The target is a DUF1380 domain-containing protein from Hafnia, possibly just one domain of it. Its binding site is largely helical, with many acidic side chains surrounding nonpolar patches and an exposed stretch of loop backbone.

Target sequence: MYGKVNEVCAKLLREFSPQDNIALLIWTPLAVEEFSEDLDPTKEEVLYILQEIGETDEDAHQRYGIGETFVRETLAMYREEQQNQKAITVPYELLSALIPYIDAGMAQAAQKGNGVPLDGDYLRLERLNALLAMG

The starting design is a 92-residue minibinder: SREEREREREAFFEFVLEQVPSSAVLEFFYERVKAALARGDPDAGQKALVLRRYLKRRASNPRVLRYLDSATPEELVEVISEAYREERRRRQ

Predicted complex (target, then binder):
Amino acid sequence: MYGKVNEVCAKLLREFSPQDNIALLIWTPLAVEEFSEDLDPTKEEVLYILQEIGETDEDAHQRYGIGETFVRETLAMYREEQQNQKAITVPYELLSALIPYIDAGMAQAAQKGNGVPLDGDYLRLERLNALLAMG
Amino acid sequence: SREEREREREAFFEFVLEQVPSSAVLEFFYERVKAALARGDPDAGQKALVLRRYLKRRASNPRVLRYLDSATPEELVEVISEAYREERRRRQ
């Protein structure tokens, strides 16, 4: 449950009888800020995290204990999503010339057998090659 | 039922398989959850929950949503890992 105080109160009265006994755990923007203070979250980011907390079901809250890690990981994911929306235009010749070195580097890393390249690294290279073939 | 749970898992696998070629966010957070589980980190469940929230925001199939509602962190990583292996297999 997430919203302005009056909206949340209205939802409670629709979902419960006035005679029901309930327990409420309340998150506020200040609590979100305290768990992420060193990351300097914006007001918008704080409210995004707060909404994610409120939209997480009761079973998850009880099972995993929503706290500092959830706040910090949610912030990291939001920031990563914003970062990955960026695109750049790159000359075909520039990328095409570098592909053989990328192939060689990945092959060398694989021979070391230390858990790299990652599964997704091969997929990134395949997507890049497909884009170059379209050009 | 056990049969419906299997259909939910298959729907989730297909959903993830569609995301794998294009989602750097999925890969980044999947690897973090996988590593946290391998180390036995006490907060691995919270990391998995953030990943689950990400996937729920992108899913619309009711079977996928039901699977996500009850998947353990280990189940989440298992199915996502399976999707990455399948996509690599499709490359060659």

All structures and binding effects described here are computed, and none is measured in a laboratory. Each variant substitutes binder residues in the template, the best design so far.

## Variant 1

Q: Binder Val20 in helix 1 grazes target Leu123, and Glu31 in helix 2 rests on target Leu118. What does p.Val20Met/p.Glu31Leu do?

A: It is predicted to bind better and becomes the template. Met20 packs against Leu123, while Leu31 keeps the Leu118 contact. Longer reach and a better nonpolar match may both contribute.

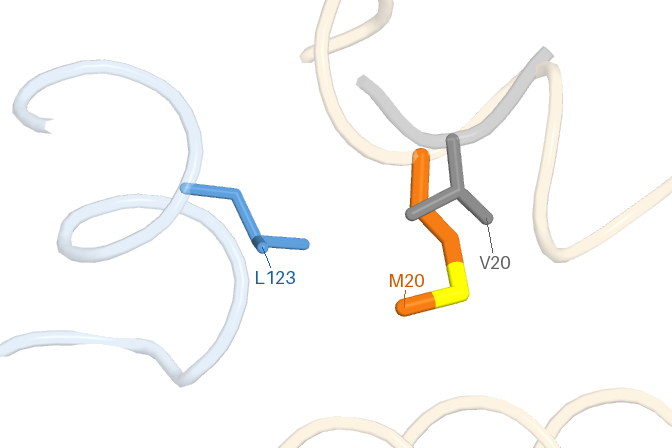
p.Val20Met beside target Leu123, with the old side chain gray, the new one orange and target residues blue. Only one of the repeated predictions is pictured each time, with dashes for its possible hydrogen bonds; some don't hold up in repeat predictions, and the text doesn't count them.

## Variant 2

Q: In binder helix 3, Leu49 contacts target Ala60, Tyr64 and Phe70, and Arg53 forms salt bridges with target Glu52 and Glu55. How does p.Leu49His/p.Arg53Lys fare?

A: It scores below the template. His49 keeps those neighbors and adds target Thr56, but brings polarity to a nonpolar patch. Lys53 bridges only Glu52. Either change could be responsible.

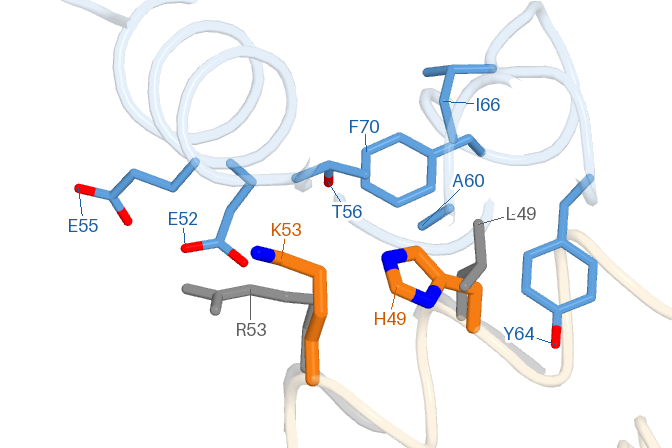
p.Leu49His/p.Arg53Lys near target Glu52, Glu55, Tyr64 and Phe70.

## Variant 3

Q: Binder Glu27 pairs with target Arg124, touches Leu118 and hydrogen-bonds to the Asp119 and Gly120 backbone. Binder Arg53 bridges two glutamates. What follows from p.Glu27Met/p.Arg53Asp?

A: Binding is predicted to weaken greatly, with no reliable pose. Methionine cannot reproduce those polar contacts, and aspartate would probably repel the glutamates.

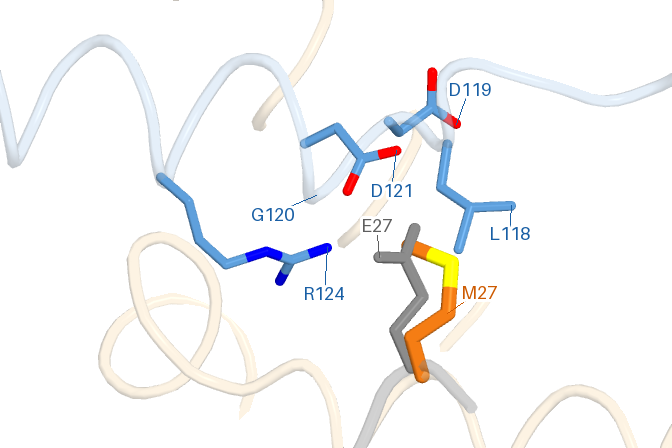
p.Glu27Met, laid onto the template's pose, near target Leu118, Gly120 and Arg124.

## Variant 4

Q: Binder Arg32 and Arg58 form salt bridges with target Glu73 and Glu81, respectively. What is the effect of p.Arg32Asn/p.Arg58Asn?

A: The pair is expected to reduce affinity. Asn32 hydrogen-bonds to Glu73, while Asn58 scarcely reaches Glu81. Removing two positive charges together may be costly against this acidic surface.

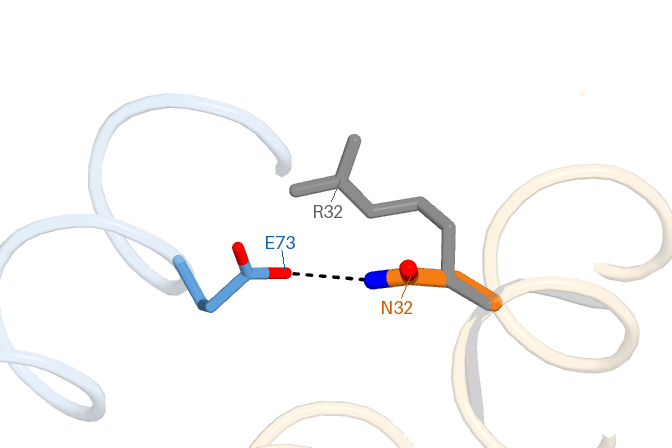
p.Arg32Asn beside target Glu73.

## Variant 5

Q: Binder Gln46 lies against target Gly65, Thr69 and Phe70, hydrogen-bonding to the Gly67 and Phe70 backbone. Binder Arg57 bonds to target Tyr48, Glu52 and Glu81. What about p.Gln46His/p.Arg57Leu?

A: It scores far below the template and cannot be docked with confidence. A ring may fit the backbone site poorly, and leucine offers no hydrogen bonds to Arg57's partners.

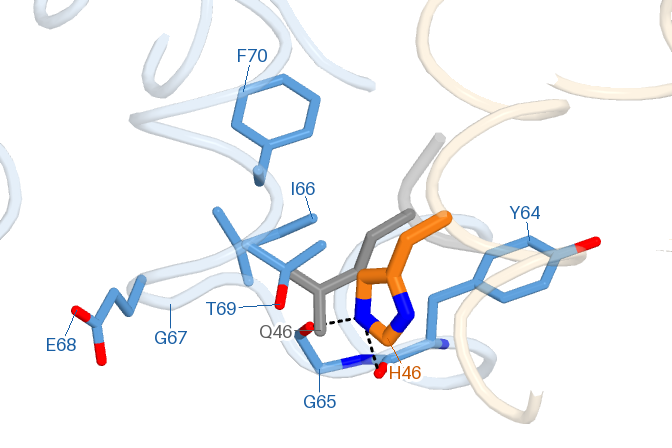
p.Gln46His beside target Gly65, Gly67, Thr69 and Phe70.

## Variant 6

Q: Binder Met20 touches target Leu123, and Val50 sits among target Phe70, Glu73 and Met77. How does p.Met20Ile/p.Val50Leu compare?

A: It is predicted to bind much worse, and its placement is uncertain. Both positions remain hydrophobic, which points to shape: leucine may crowd the valine's niche, or isoleucine may lack reach.

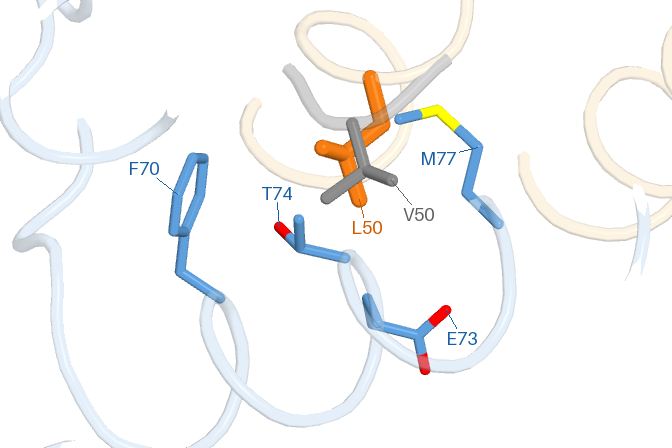
p.Val50Leu among target Phe70, Glu73, Thr74 and Met77.

## Variant 7

Q: Binder Arg53 pairs with target Glu52 and Glu55. In helix 5, Tyr84 touches target Asp119, and Glu87 touches target Leu123 near Glu126. What does p.Arg53Ala/p.Tyr84Phe/p.Glu87Asp do?

A: A steep loss of affinity is expected, and no dependable pose emerges. Removing Arg53's salt bridges is a plausible cause, though the two subtler substitutions may contribute.

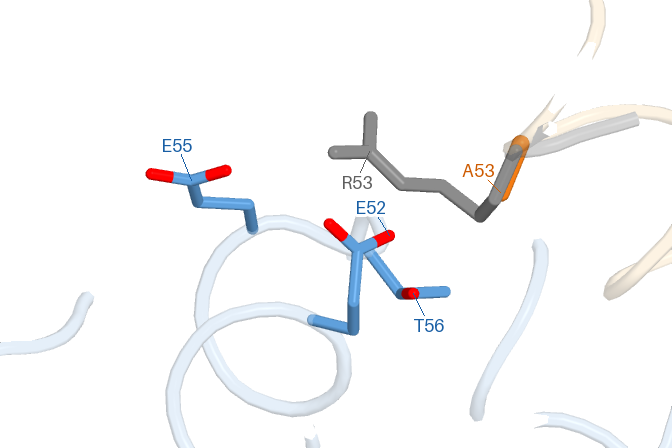
p.Arg53Ala near target Glu52, Glu55 and Thr56.

## Variant 8

Q: Binder Pro21 brushes target Leu123, Arg124 and Arg127, Ser23 brushes target Asn84 and Arg124, and Gln46 bonds to the target backbone. What comes of p.Pro21Arg/p.Ser23Asp/p.Gln46Glu?

A: This combination is predicted to diminish binding. Arg21 pairs with target Glu126, Asp23 has no lasting partner, and Glu46 retains the backbone bonds. However, binder Glu27 loses its bridge to Arg124, and tucking a charge against the loop may carry a cost.

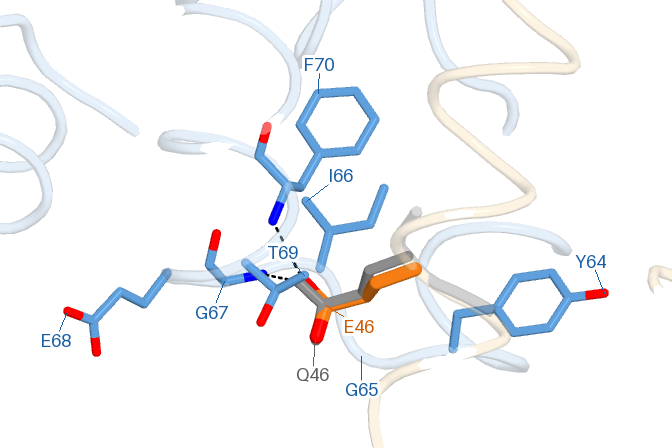
p.Gln46Glu beside target Ile66, Gly67, Thr69 and Phe70.

## Variant 9

Q: Binder Leu51 skims target Met77, Arg53 bridges target Glu52 and Glu55, and Arg88 pairs with target Asp119. How does p.Leu51Met/p.Arg53His/p.Arg88Tyr fare?

A: It is predicted to bind far worse, without a trustworthy pose. Histidine is mostly neutral and tyrosine is uncharged, so two acidic patches probably lose their partners.

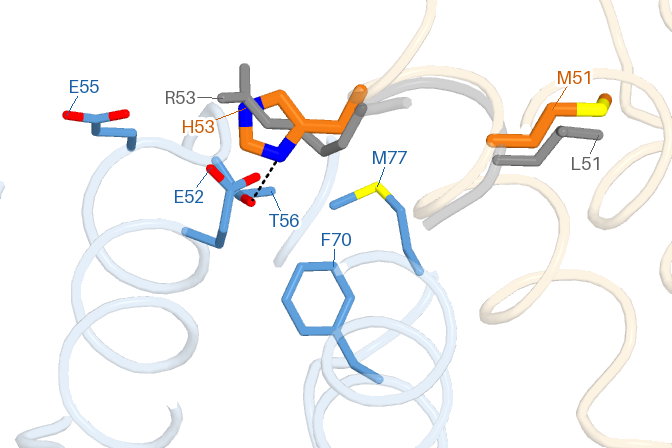
p.Leu51Met/p.Arg53His near target Glu52, Glu55 and Met77.

## Variant 10

Q: Binder Val50 nestles against target Phe70, Glu73 and Met77, while binder Thr72, in a loop, makes no consistent contact. What happens with p.Val50His/p.Thr72Asp?

A: The variant scores well below the template, and its binding position is unresolved. As with leucine, a larger residue at 50 may not fit, although an indirect effect of Asp72 remains possible.

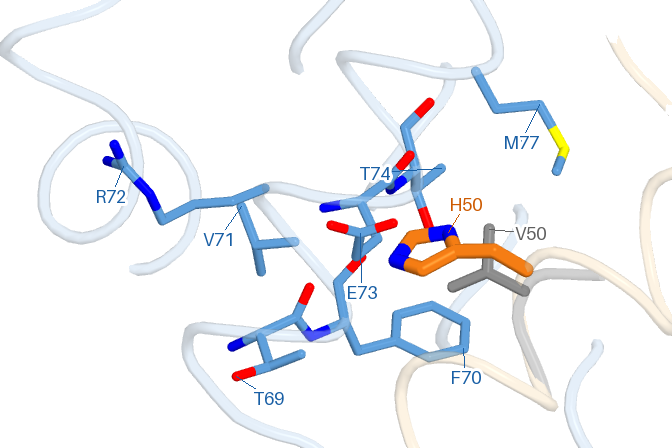
p.Val50His, laid onto the template's pose, near target Phe70, Glu73 and Met77.

## Variant 11

Q: Binder Ala24 touches target Arg124, while binder Phe28 and Arg85 have no stable target partners. What does p.Ala24Ser/p.Phe28Glu/p.Arg85Ala do?

A: It is expected to enhance affinity and becomes the template. Ser24 keeps the Arg124 contact and hydrogen-bonds to target Asn84, while binder Arg90 gains a salt bridge with target Glu126. These gains may outweigh placing Glu28 near the like charge of target Glu80. Ala85 makes no regular contact.

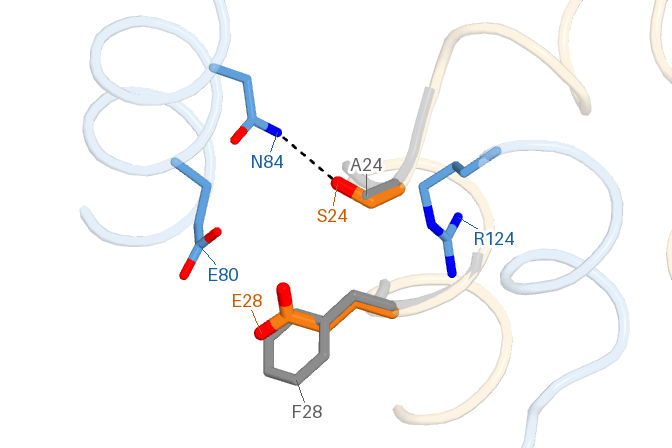
p.Ala24Ser/p.Phe28Glu near target Glu80, Asn84 and Arg124.

## Variant 12

Q: Binder Leu31 packs against target Leu118, while Arg32 and Arg88 pair with target Glu73 and Asp119. How does p.Leu31Pro/p.Arg32Tyr/p.Arg88Lys compare?

A: It is predicted to weaken binding sharply. Pro31 loses Leu118, Tyr32 hydrogen-bonds to Glu73, and Lys88 hardly reaches Asp119. Besides the loss of two salt bridges, proline may distort helix 2.

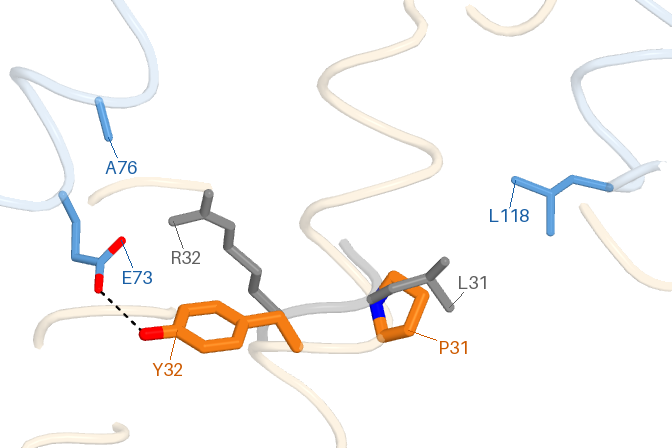
p.Leu31Pro/p.Arg32Tyr near target Glu73, Ala76 and Leu118.

## Variant 13

Q: Binder Val25 contacts target Met77, Glu80 and Glu81, and Gln46 bonds to the backbone of target Gly67 and Phe70. What follows from p.Val25Tyr/p.Gln46Asn?

A: Predicted binding is much worse. Tyr25 adds a contact with target Asn84, but Asn46 trades both backbone bonds for one to target Tyr64. Asparagine is probably too short, and tyrosine's bulk may also disturb the fit.

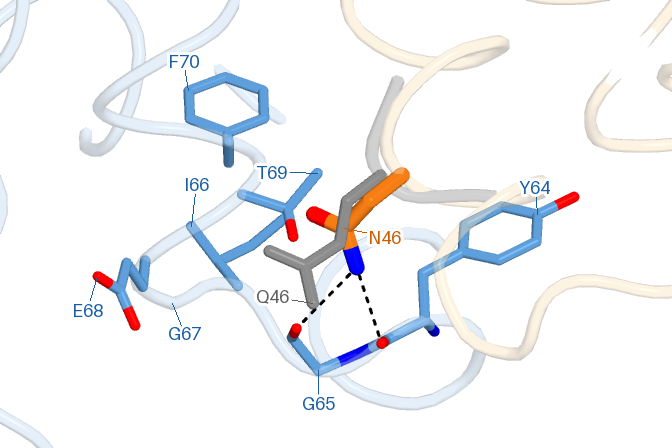
p.Gln46Asn near target Tyr64, Gly67, Thr69 and Phe70.

## Variant 14

Q: Binder Glu27 engages target Leu118, Gly120 and Arg124, and Arg57 engages target Tyr48, Glu52 and Glu81. What is the effect of p.Glu27Leu/p.Arg57Asn?

A: It scores below the template. Leu27 packs against target Leu123, and Asn57 keeps only a hydrogen bond to Glu52. Binder Met20 and Leu31 also lose their leucine partners, suggesting that Glu27 helps position this region.

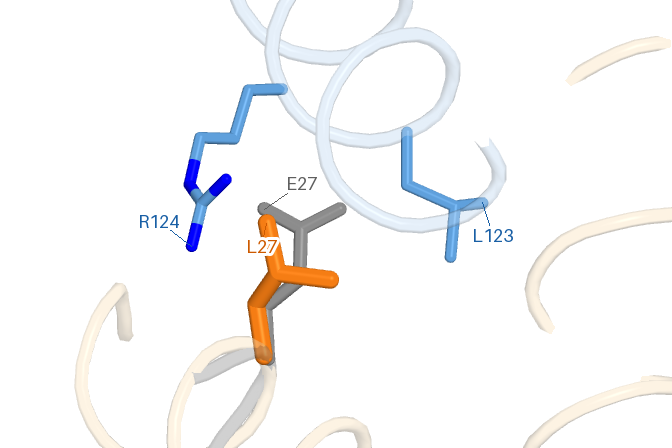
p.Glu27Leu near target Leu123 and Arg124, with the old binder laid onto the new pose.

## Variant 15

Q: Binder Glu28 lies near target Glu80, Arg57 bonds to target Tyr48, Glu52 and Glu81, and Arg90 pairs with target Glu126. What about p.Glu28Arg/p.Arg57His/p.Arg90Lys?

A: Predicted binding is about unchanged, so the template stays. Arg28 forms a salt bridge with Glu80, His57 hydrogen-bonds to Glu52, and Lys90 loses its partner. The new bridge may offset the losses.

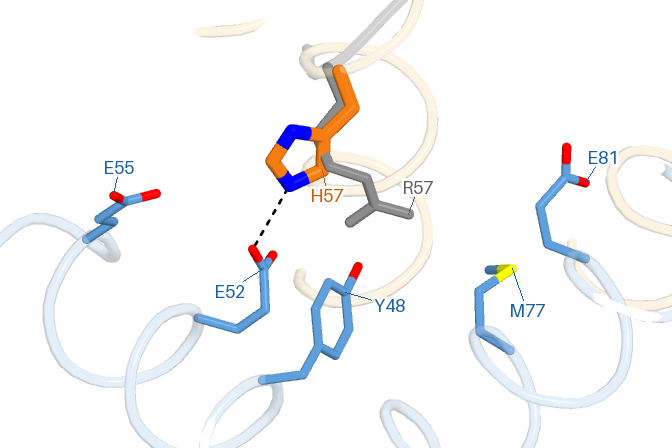
p.Arg57His near target Tyr48, Glu52 and Glu81.

## Variant 16

Q: Binder Gly45 and Arg52 lightly touch target Tyr64 and Asp57, respectively, while Gln46 bonds to the target backbone. How does p.Gly45Asp/p.Gln46Met/p.Arg52Phe fare?

A: A reduction in affinity is expected. Asp45 packs against Tyr64, Met46 contacts target Tyr64, Ile66, Thr69 and Phe70, and Phe52 finds no partner. The added packing apparently cannot replace the lost hydrogen bonds, including binder Asp43's bond to Thr69.

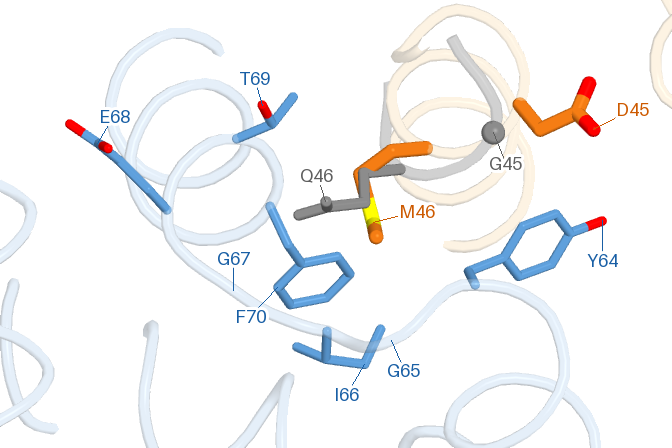
p.Gly45Asp/p.Gln46Met near target Tyr64, Ile66, Thr69 and Phe70.

## Variant 17

Q: Binder Arg32 and Arg88 pair with target Glu73 and Asp119. What does p.Arg32Glu/p.Arg88Tyr do?

A: It is predicted to bind worse. Glu32 faces Glu73 with the same charge, and Tyr88 makes no sustained contact. Repulsion and the two missing bridges are likely causes.

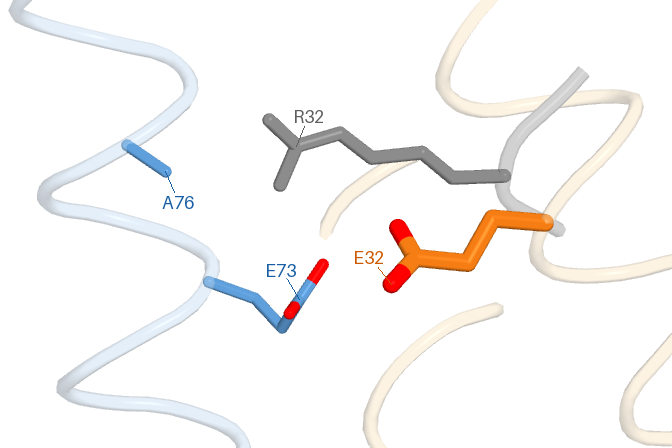
p.Arg32Glu near target Glu73 and Ala76.

## Variant 18

Q: Binder Arg32 pairs with target Glu73, and binder Tyr84 now just grazes target Asp119 and Gly120. What comes of p.Arg32Lys/p.Tyr84Arg?

A: Binding is predicted to diminish. Lys32 preserves the bridge and Arg84 has no steady partner, so the direct contacts explain little. Elsewhere, binder Met20 loses target Leu123 and Glu27 loses its Gly120 bond, hinting at an indirect effect.

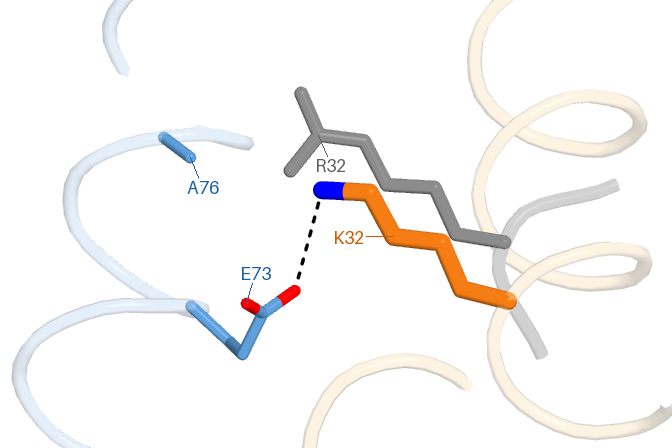
p.Arg32Lys near target Glu73 and Ala76.

## Variant 19

Q: Binder Ser23 brushes target Arg124, and Arg32 pairs with target Glu73. How does p.Ser23Glu/p.Arg32Asn compare?

A: It scores level with the template, which is retained. Glu23 has no stable contact, and Asn32 hydrogen-bonds to Glu73. Binder Glu27 and Arg90 also lose their salt bridges, so the contacts do not explain the tie. Arg32 seems replaceable here, suggesting that Arg58 may have mattered in variant 4.

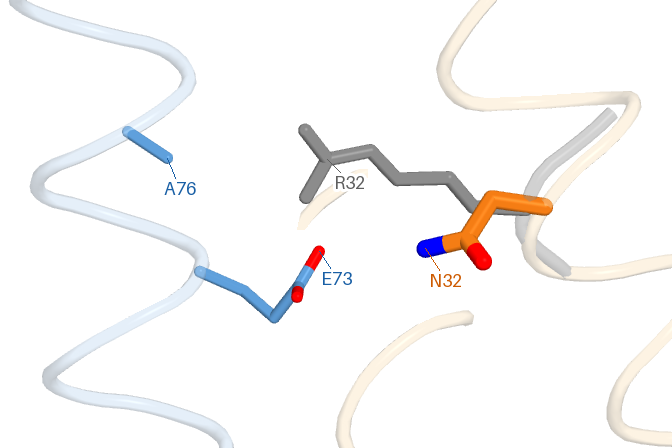
p.Arg32Asn near target Glu73 and Ala76.

## The resulting design

Variant 11 is the best overall, carrying p.Val20Met/p.Ala24Ser/p.Phe28Glu/p.Glu31Leu/p.Arg85Ala. It is predicted to bind far better than the starting design, with a confidently modelled interface.

Final sequence: SREEREREREAFFEFVLEQMPSSSVLEEFYLRVKAALARGDPDAGQKALVLRRYLKRRASNPRVLRYLDSATPEELVEVISEAYAEERRRRQ

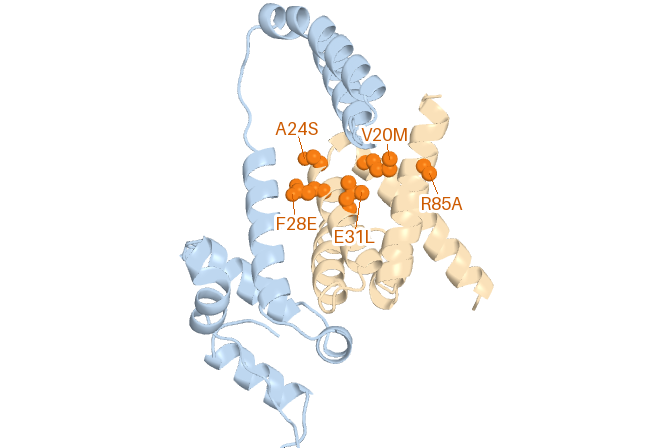
The whole final complex, with the target pale blue, the binder pale orange and side chains that differ from the start as orange spheres.

## What this target wants

Because substitutions always come in groups, individual preferences are inferences. In binder helix 3, the predictions favor Gln46 for bonding to target backbone, nonpolar Leu49 against target Tyr64 and Phe70, compact Val50 beside target Met77, and Arg53 spanning target Glu52 and Glu55. Every variant altering position 46, 50 or 53 scores below its template.

Elsewhere, they favor binder Met20 and Leu31 against target Leu123 and Leu118, a small polar Ser24 near target Asn84, Glu27 facing target Arg124, and Arg88 facing target Asp119. Binder arginines at 32 and 57 suit their acidic neighbors, although Asn32 and His57 each appear in a variant with unchanged predicted binding.

The predictions argue against enlarging position 50, putting proline in helix 2, replacing the arginines that face target acids with acidic residues, and trading backbone hydrogen bonds for extra packing.